Designing a minibinder against a putative Salipiger aldolase

The target is a putative 4-hydroxy-4-methyl-2-oxoglutarate aldolase from Salipiger, or possibly one domain of it.

Target sequence: MSEGFRIREYWTRAKTADVERGKTLPVSNISDVMSRRVGAPADLRPMHRGGQLSGPALTVSVRPGDNLMLHKALIMAQPGDVIVVDAGGALDNAIMGELMLARAVQSGVAGVVIWGAIRDAAGIAQQDTPVFASGVSHRGPYKDGPGEIGFPISLGSMVVNPGDLVVGDDDGILVLPREAAAEILDRADKKHASEERQLETTLKGAYDGAWIDEALHRLGCEFVS

Starting minibinder: GFDYGPQSGNFLAALIALLARGRKSKSPEAQRLYKQLLKAIDDDDKARVQRIGRQLDRVLARE

Modelled complex:
């Protein structure tokens, strides 16, 4: 039994239509309609020049500081995949640098998400290809395994199943279950449209803040003179 | 060309472009160097990547 050192080669990916919709919506709007209960660790930050990430998850788990399974995942990746690596959030050893990112671009991935460390941060910051990571370390990786590809992983409390829709922007990473992605995106579209109307109203000076004082009084805020 | 001096920001972009050019070449010499370049990348050997990259860039420039 090779538990913890396994590769699953096939899974159902999020629909192309949902991936395309994920490129246009703020992560915060999507998070709001998912009850704000589950999100990637806050330390997952964009390390690239900026911009949106959307694509189906190619899930990878690795021994912290080891990148053998990440090397294998780059060979397995299909164009448009988002490689999502659970390295336990460990920051002692970088598991990807600019050389490995060049390989990832060759594979046609939409981006890379590493709950762990990268290196070569200055070079990566110049690239449009999305890279999210929890930190930076100059110490290089081990290449011994073990790890898994194509099985469920966890980024903190956020479960990522292979093929789930990964979305990202400057506010971070969020994962939508593949089966629920269309419904979640529908609700997020409505939230986004509502916020655009709210902003337009505020910029025209029509915003009504009376609810604020009402809430403050109801909740017992003391106004001190 | 394949130019990456002390400014690390140019290296990654230059490497990505070089890999795309090398992948498309039909030249046996370019393909041999391209495969060697991939091996150097997989070995995380920046010195070899620089050396082989310059060689590949020169071969591709003659095409």
């Amino acid at each position: 039994m090779s538990e913890g050192f396994r590769i699953r080669e096939y899974w159902t990916r999020a629909k192309t239509a949902d991936v395309e919709r994920g490129k246009t919506l703020p992560v915060s709007n999507i998070s709001d309609v998912m009850s704000r209960r589950v999100g990637a660790p806050a330390d997952l930050r964009p390390m690239h020049r900026g911009g949106q990430l959307s694509g189906p998850a190619l899930t990878v788990s690795v021994r912290p500081g080891d990148n053998l399974m990440l090397h294998k995942a780059l060979i397995m990746a299909q164009p448009g995949d988002v490689i999502v690596v659970d390295a336990g959030g460990a920051l002692d050893n970088a598991i990807m640098g600019e050389l490995m990112l060049a390989r990832a671009v060759q594979s046609g991935v939409a981006g890379v998400v590493i709950w762990g460390a990268i290196r070569d941060a200055a070079g990566i910051a110049q690239q449009d290809t999305p890279v999210f990571a929890s930190g930076v370390s100059h110490r290089g990786p081990y290449k011994d395994g073990p790890g898994e590809i194509g099985f469920p992983i966890s980024l903190g409390s956020m479960v990522v199943n292979p093929g789930d829709l990964v979305v990202g922007d400057d506010d971070g990473i969020l994962v939508l279950p593949r089966e629920a992605a269309a419904e979640i995106l529908d609700r997020a579209d409505k939230k986004h449209a509502s916020e655009e109307r709210q902003l337009e109203t505020t910029l025209k000076g029509a915003y009504d803040g009376a609810w604020i004082d009402e809430a403050l009084h109801r909740l017992g805020c003391e106004f001190v003179s | 060309g394949f130019d990456y001096g002390p400014q690390s920001g140019n290296f990654l972009a230059a490497l990505i472009a070089l890999l795309a050019r090398g992948r498309k070449s039909k030249s046996p010499e370019a393909q041999r160097l391209y495969k060697q370049l991939l091996k150097a990348i997989d070995d995380d050997d920046k010195a070899r990547v620089q050396r082989i990259g310059r060689q590949l860039d020169r071969v591709l420039a003659r095409e």

All structures and effects described here come from computation, and none has been measured by experiment.

We begin with Y34→D, in the binder's second helix, which is predicted to leave binding about the same. The tyrosine only grazes the target's Q106, and the aspartate makes no lasting contact, so there seems to be little to lose. The starting design remains the running best.

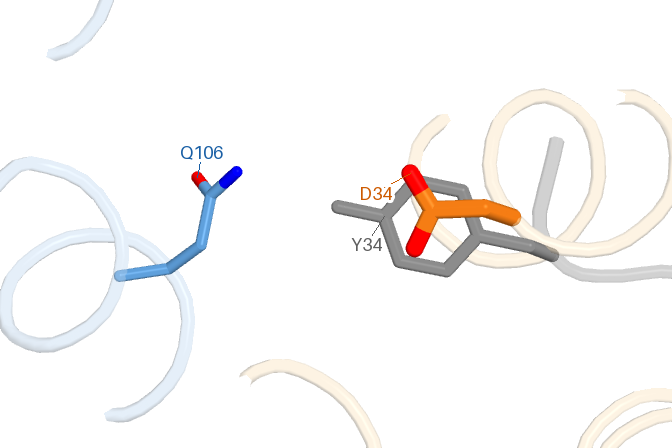
Y34→D beside the target's Q106, with the old side chain in gray, the new one in orange and target residues in blue. The close-ups each come from a single predicted structure, whose polar contacts are dashed; some don't hold up in repeat predictions, and the text doesn't count them.

The next variant, S8→T + F11→M + L19→I + K46→I, is predicted to impair binding. The binder's K46, in the third helix, forms salt bridges with the target's E98 and D120, which isoleucine cannot do. F11, in the first helix, lies against the target's E98 and L99, and methionine gives up that contact. Position 8 stays clear of the target, and I19 keeps the leucine's partners. The binder's Y4 gains a hydrogen bond, but the lost charge pairing and packing probably outweigh it.

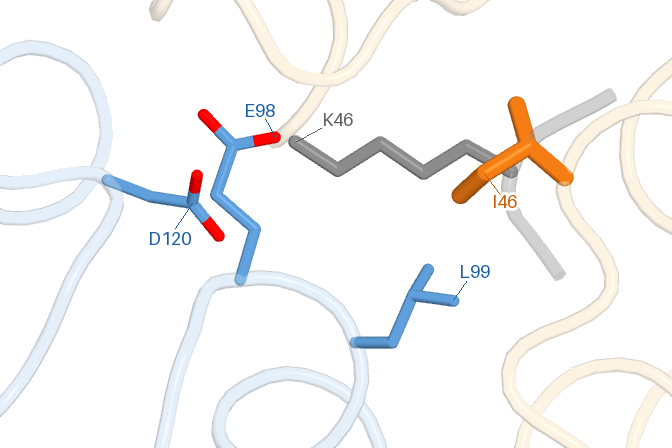
K46→I with the target's E98, L99 and D120.

With I41→V + D42→Y, predicted affinity is far lower, and the binder cannot be placed on the target with confidence. In the running best, these second-helix neighbors both engage the target's R103. I41 rests against it and L99, while D42 forms a salt bridge with it and a backbone hydrogen bond to the target's K143. Shrinking one side chain and removing the other's charge plausibly undoes an anchor.

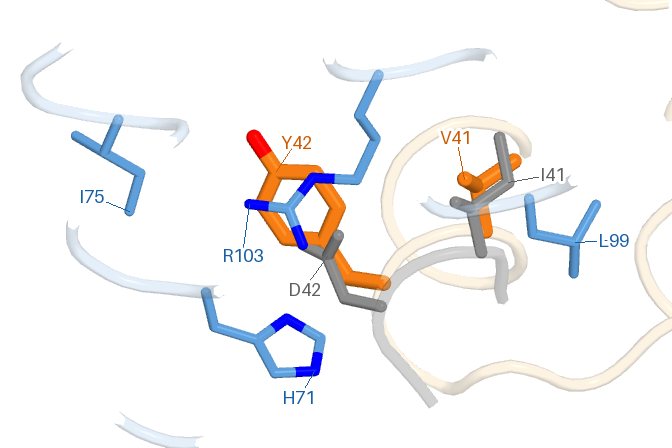
I41→V and D42→Y among the target's H71, I75, L99 and R103.

L15→Y + R23→K + Y34→W + D42→L is also expected to hurt badly. Again there is no reliable model of the complex, so we have no new contacts to read. This variant, like the previous one, removes the acid facing the target's R103. That is suggestive, but the other substitutions could contribute.

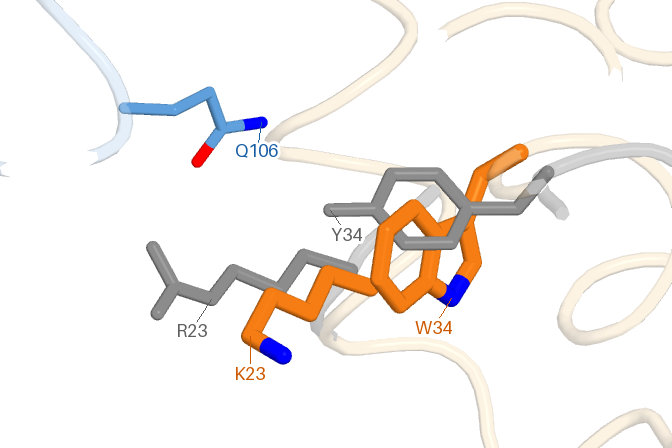
R23→K and Y34→W near the target's Q106, with the variant laid onto the earlier design's pose.

A13→L + I41→M is predicted to improve binding. In the binder's first helix, leucine settles against the target's Q127, which alanine only brushed. At position 41, methionine keeps the contact with the target's R103 and exchanges L99 for A102. Its long, flexible side chain may fit this surface better than branched isoleucine, though either substitution could be responsible. This becomes the running best.

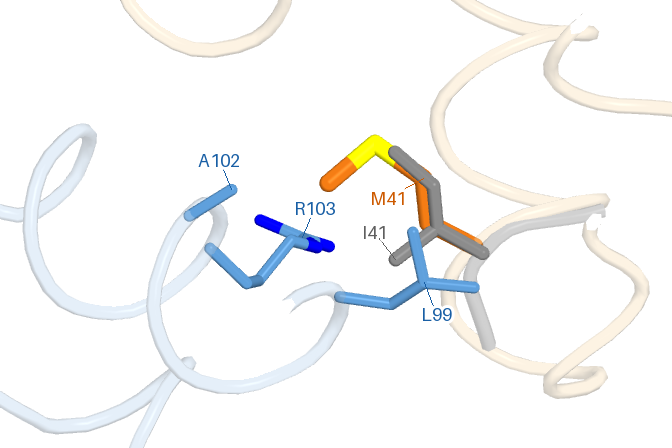
I41→M with the target's L99, A102 and R103.

Next comes G1→T + Q7→N + G9→K + F11→R, which is predicted to bind more tightly. The new residues at 1, 7 and 9, in the binder's opening loop, make no sustained contact. R11 replaces the phenylalanine's packing with a salt bridge to the target's E98, while the binder's K46 loses its own bridge to that glutamate. The binder's Y4 now hydrogen bonds to E98 and leans on L99. Polar partners for this acid are a likely explanation, although no substitution is tested alone. All four are carried forward.

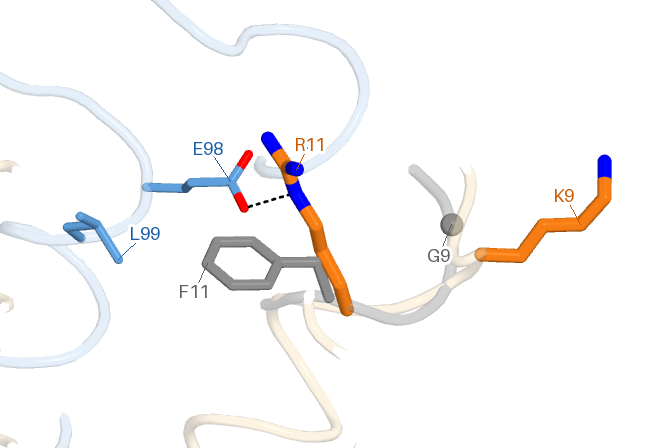
F11→R and G9→K, with the target's E98 and L99.

R23→K, this time by itself, is predicted to be tolerated, with no clear change. Arginine at this first-helix position hydrogen bonds to the backbone of the target's Q106 and also lies against that residue. Lysine keeps the hydrogen bond, which suggests that either long, basic donor will serve. The running best retains arginine.

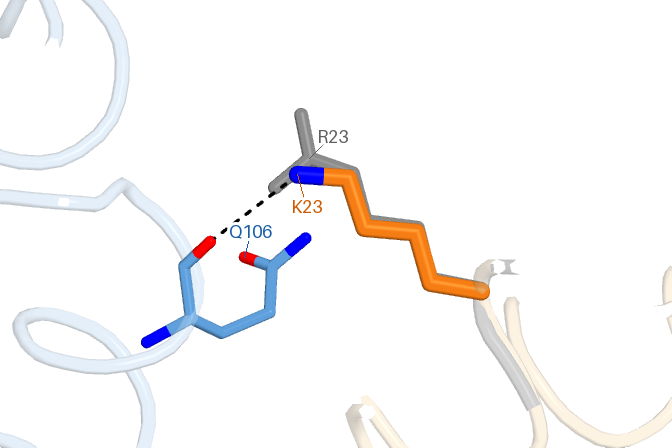
R23→K beside the target's Q106.

For L13→M + L15→Y, predicted affinity is lower. Methionine has only a fleeting contact with the target's Q127, and the tyrosine meets L99 where leucine met A102. Elsewhere, the binder's Y4 loses its hold on the target's E98 and L99, and M41 comes away from A102. The bulky ring may be displacing its neighbors, and we leave the pair behind.

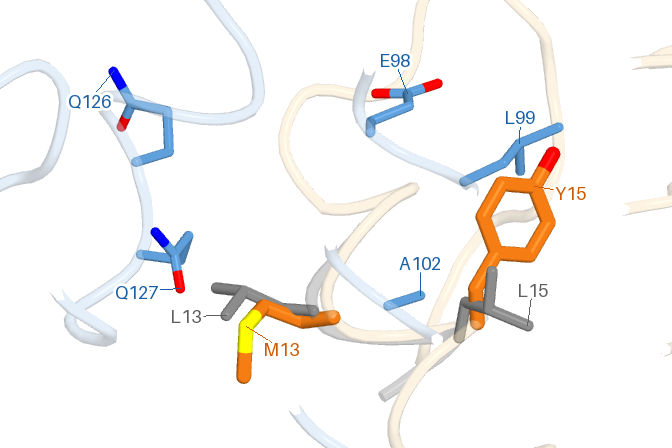
L13→M and L15→Y with the target's E98, L99, A102, Q126 and Q127.

L13→A, a return to the starting residue, is predicted to be advantageous. The contacts do not readily explain why. Alanine scarcely reaches the target's Q127, although the binder's L12 takes up that contact and K46 settles against the target's E98. Meanwhile, the binder's L12, L15 and L19 all leave the target's A102, and D44 approaches the similarly charged D120. This is the new running best. Since leucine is dispensable here, the earlier predicted gain more likely came from I41→M.

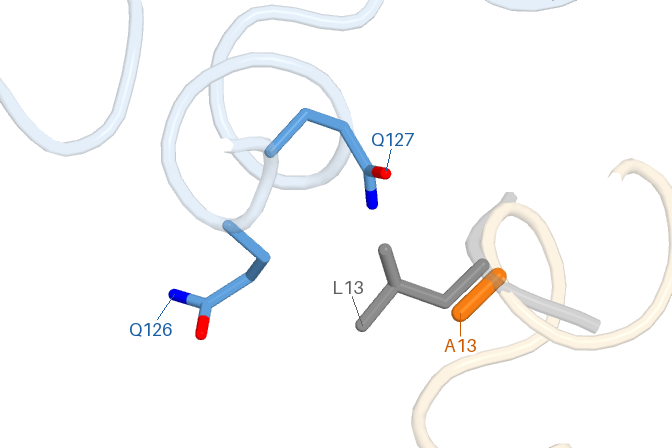
L13→A near the target's Q126 and Q127.

L12→N, in the first helix, is expected to hurt. Asparagine keeps the leucine's contacts with the target's E98 and Q127 and even adds a hydrogen bond to E98. However, the binder's Y4 loses its bond to that same glutamate. We may simply be trading one donor for another while giving up a nonpolar side chain, so leucine stays.

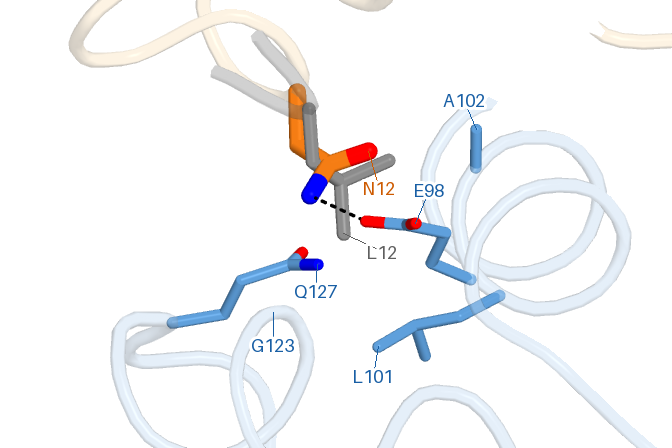
L12→N among the target's E98, L101, A102, G123 and Q127.

D45→W, in the loop before the binder's third helix, is predicted to bind more weakly. Both side chains only skim the target's L99, and the few contacts gained elsewhere do not account for the result. The large ring finds no real surface to cover, and we keep the aspartate.

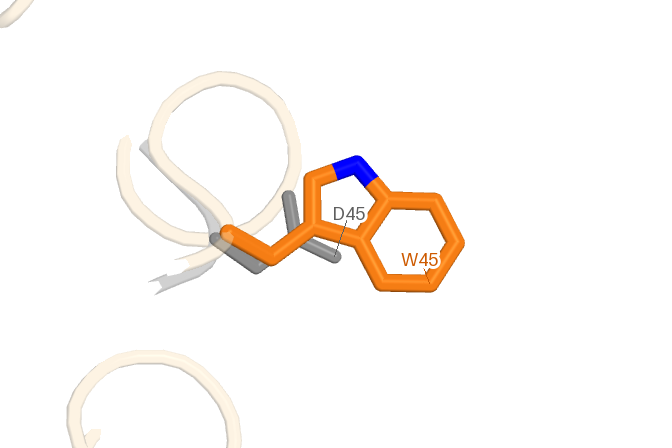
D45→W, with no target residue close enough to be drawn.

With V49→T, predicted affinity is essentially unchanged. This third-helix valine sits against the target's L99, and threonine, similar in shape but more polar, makes only slight contact. The binder's Y34 gains a hydrogen bond to the target's Q106, which may compensate. Valine remains in the running best.

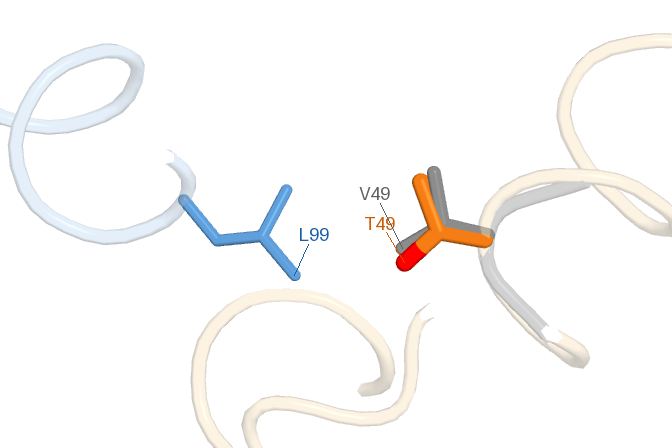
V49→T beside the target's L99.

R11→Q + L19→F is predicted to be severely damaging. Neutral glutamine cannot keep the salt bridge to the target's E98, and although the binder's K46 resumes its bridge there, it does not rescue the variant. Phenylalanine keeps the leucine's contact with the target's Q106 and extends to R103. The lost charge, crowding by the ring, or both could be to blame.

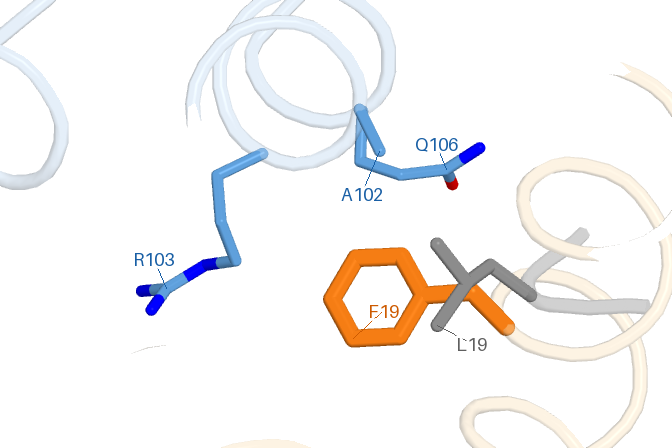
L19→F with the target's A102, R103 and Q106.

Y4→L + D42→E is predicted to impair binding greatly. Leucine loses both the tyrosine's hydrogen bond to the target's E98 and its contact with L99. Glutamate keeps the backbone hydrogen bond to the target's K143 but loses the salt bridge to R103, and the binder's L38 slips off that arginine too. The charge is the same, so the bridge seems to depend on side-chain length. With both sites disturbed, we cannot divide the cost.

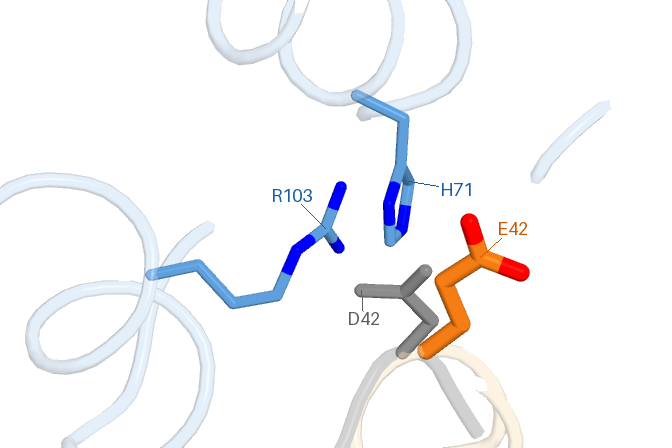
D42→E near the target's H71 and R103.

Predicted affinity is also much lower for Y4→F + A13→R + I16→Y + Y34→L. Phenylalanine still covers the target's L99 but has no hydroxyl to offer E98. The new R13 comes near the target's R49, where the positive charges may repel. Y16 keeps the isoleucine's contacts with the target's A102 and V105, L34 stays off the surface, and the binder's R23 loses its hydrogen bond to the Q106 backbone. Several plausible costs arrive together here.

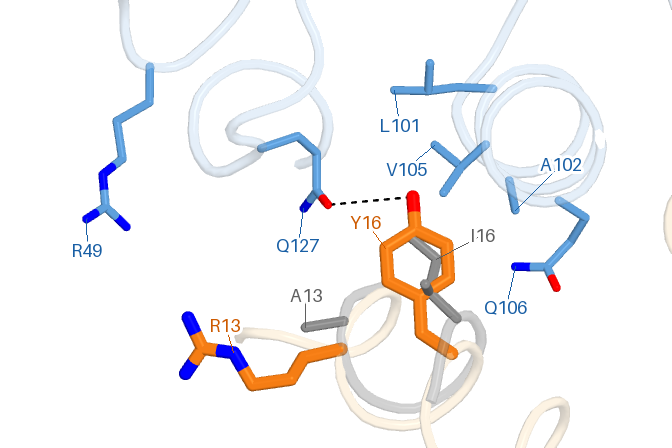
I16→Y and A13→R with the target's R49, L101, A102, V105, Q106 and Q127.

Y4→R + A20→F is expected to hurt. In the first helix, phenylalanine reaches the target's V105 and Q106, where alanine hardly touched. Arginine at position 4 might seem a natural partner for the target's E98, yet it makes no stable contact at all. The added packing apparently fails to repay the loss of the tyrosine, though F20 could carry a cost of its own.

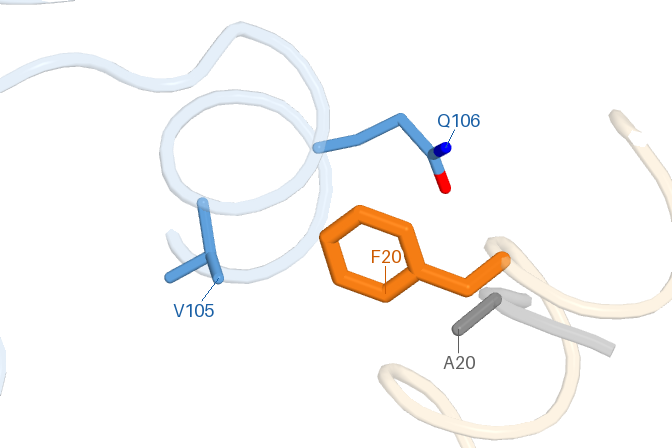
A20→F beside the target's V105 and Q106.

R23→Y + V49→G is predicted to bind far more weakly. Tyrosine loses the hydrogen bond to the backbone of the target's Q106, and glycine has no side chain to meet L99. Glycine may also loosen the binder's third helix. Both positions accepted conservative replacements earlier, but these preserve neither the chemistry nor the shape.

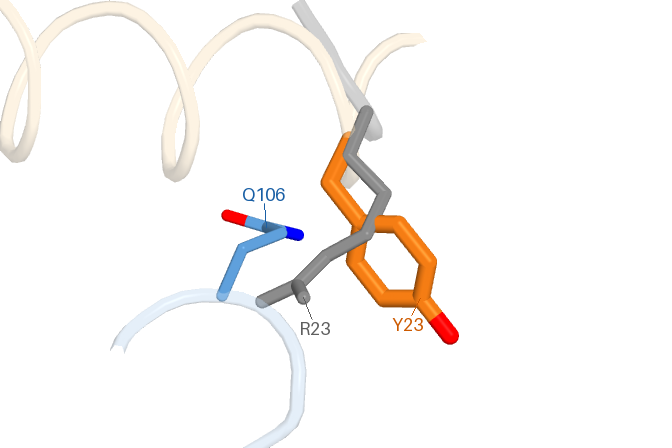
R23→Y beside the target's Q106.

The best design overall is therefore the one reached with L13→A. It differs from the start by G1→T + Q7→N + G9→K + F11→R + I41→M. Its predicted affinity is far higher, and its interface is modelled with confidence.

Final minibinder: TFDYGPNSKNRLAALIALLARGRKSKSPEAQRLYKQLLKAMDDDDKARVQRIGRQLDRVLARE

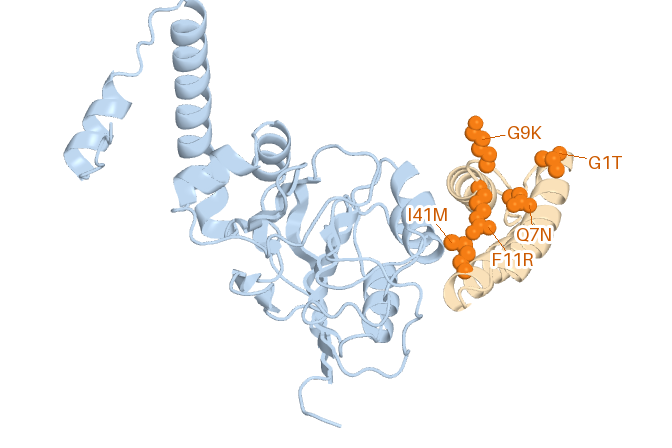
The final complex, with the target in pale blue, the binder in pale orange and side chains that differ from the start as orange spheres.

So what does this target want? The predictions favor a binder that covers the target's helical stretch from E98 to Q106 and pairs with the charges along it. The target's E98 is best served by tyrosine at binder position 4, which also covers L99, and arginine at 11. The target's R103 favors aspartate at 42, with L38 and M41 alongside. The binder's D44 and K46 pair with the target's R119 and D120, respectively, and arginine or lysine at 23 bonds to the target's Q106 backbone. Nonpolar side chains at binder positions 12, 16 and 19 supply further packing, with valine or threonine at 49 and a small alanine at 13.

The predictions argue against asparagine at 12 and tryptophan at 45. With less certainty, because these substitutions came in groups, they also disfavor replacing Y4, R11, D42 or K46, putting arginine at 13 or glycine at 49, and adding aromatic rings along the first helix. Extra contacts alone do not raise predicted affinity here, and the favored designs keep the polar anchors intact.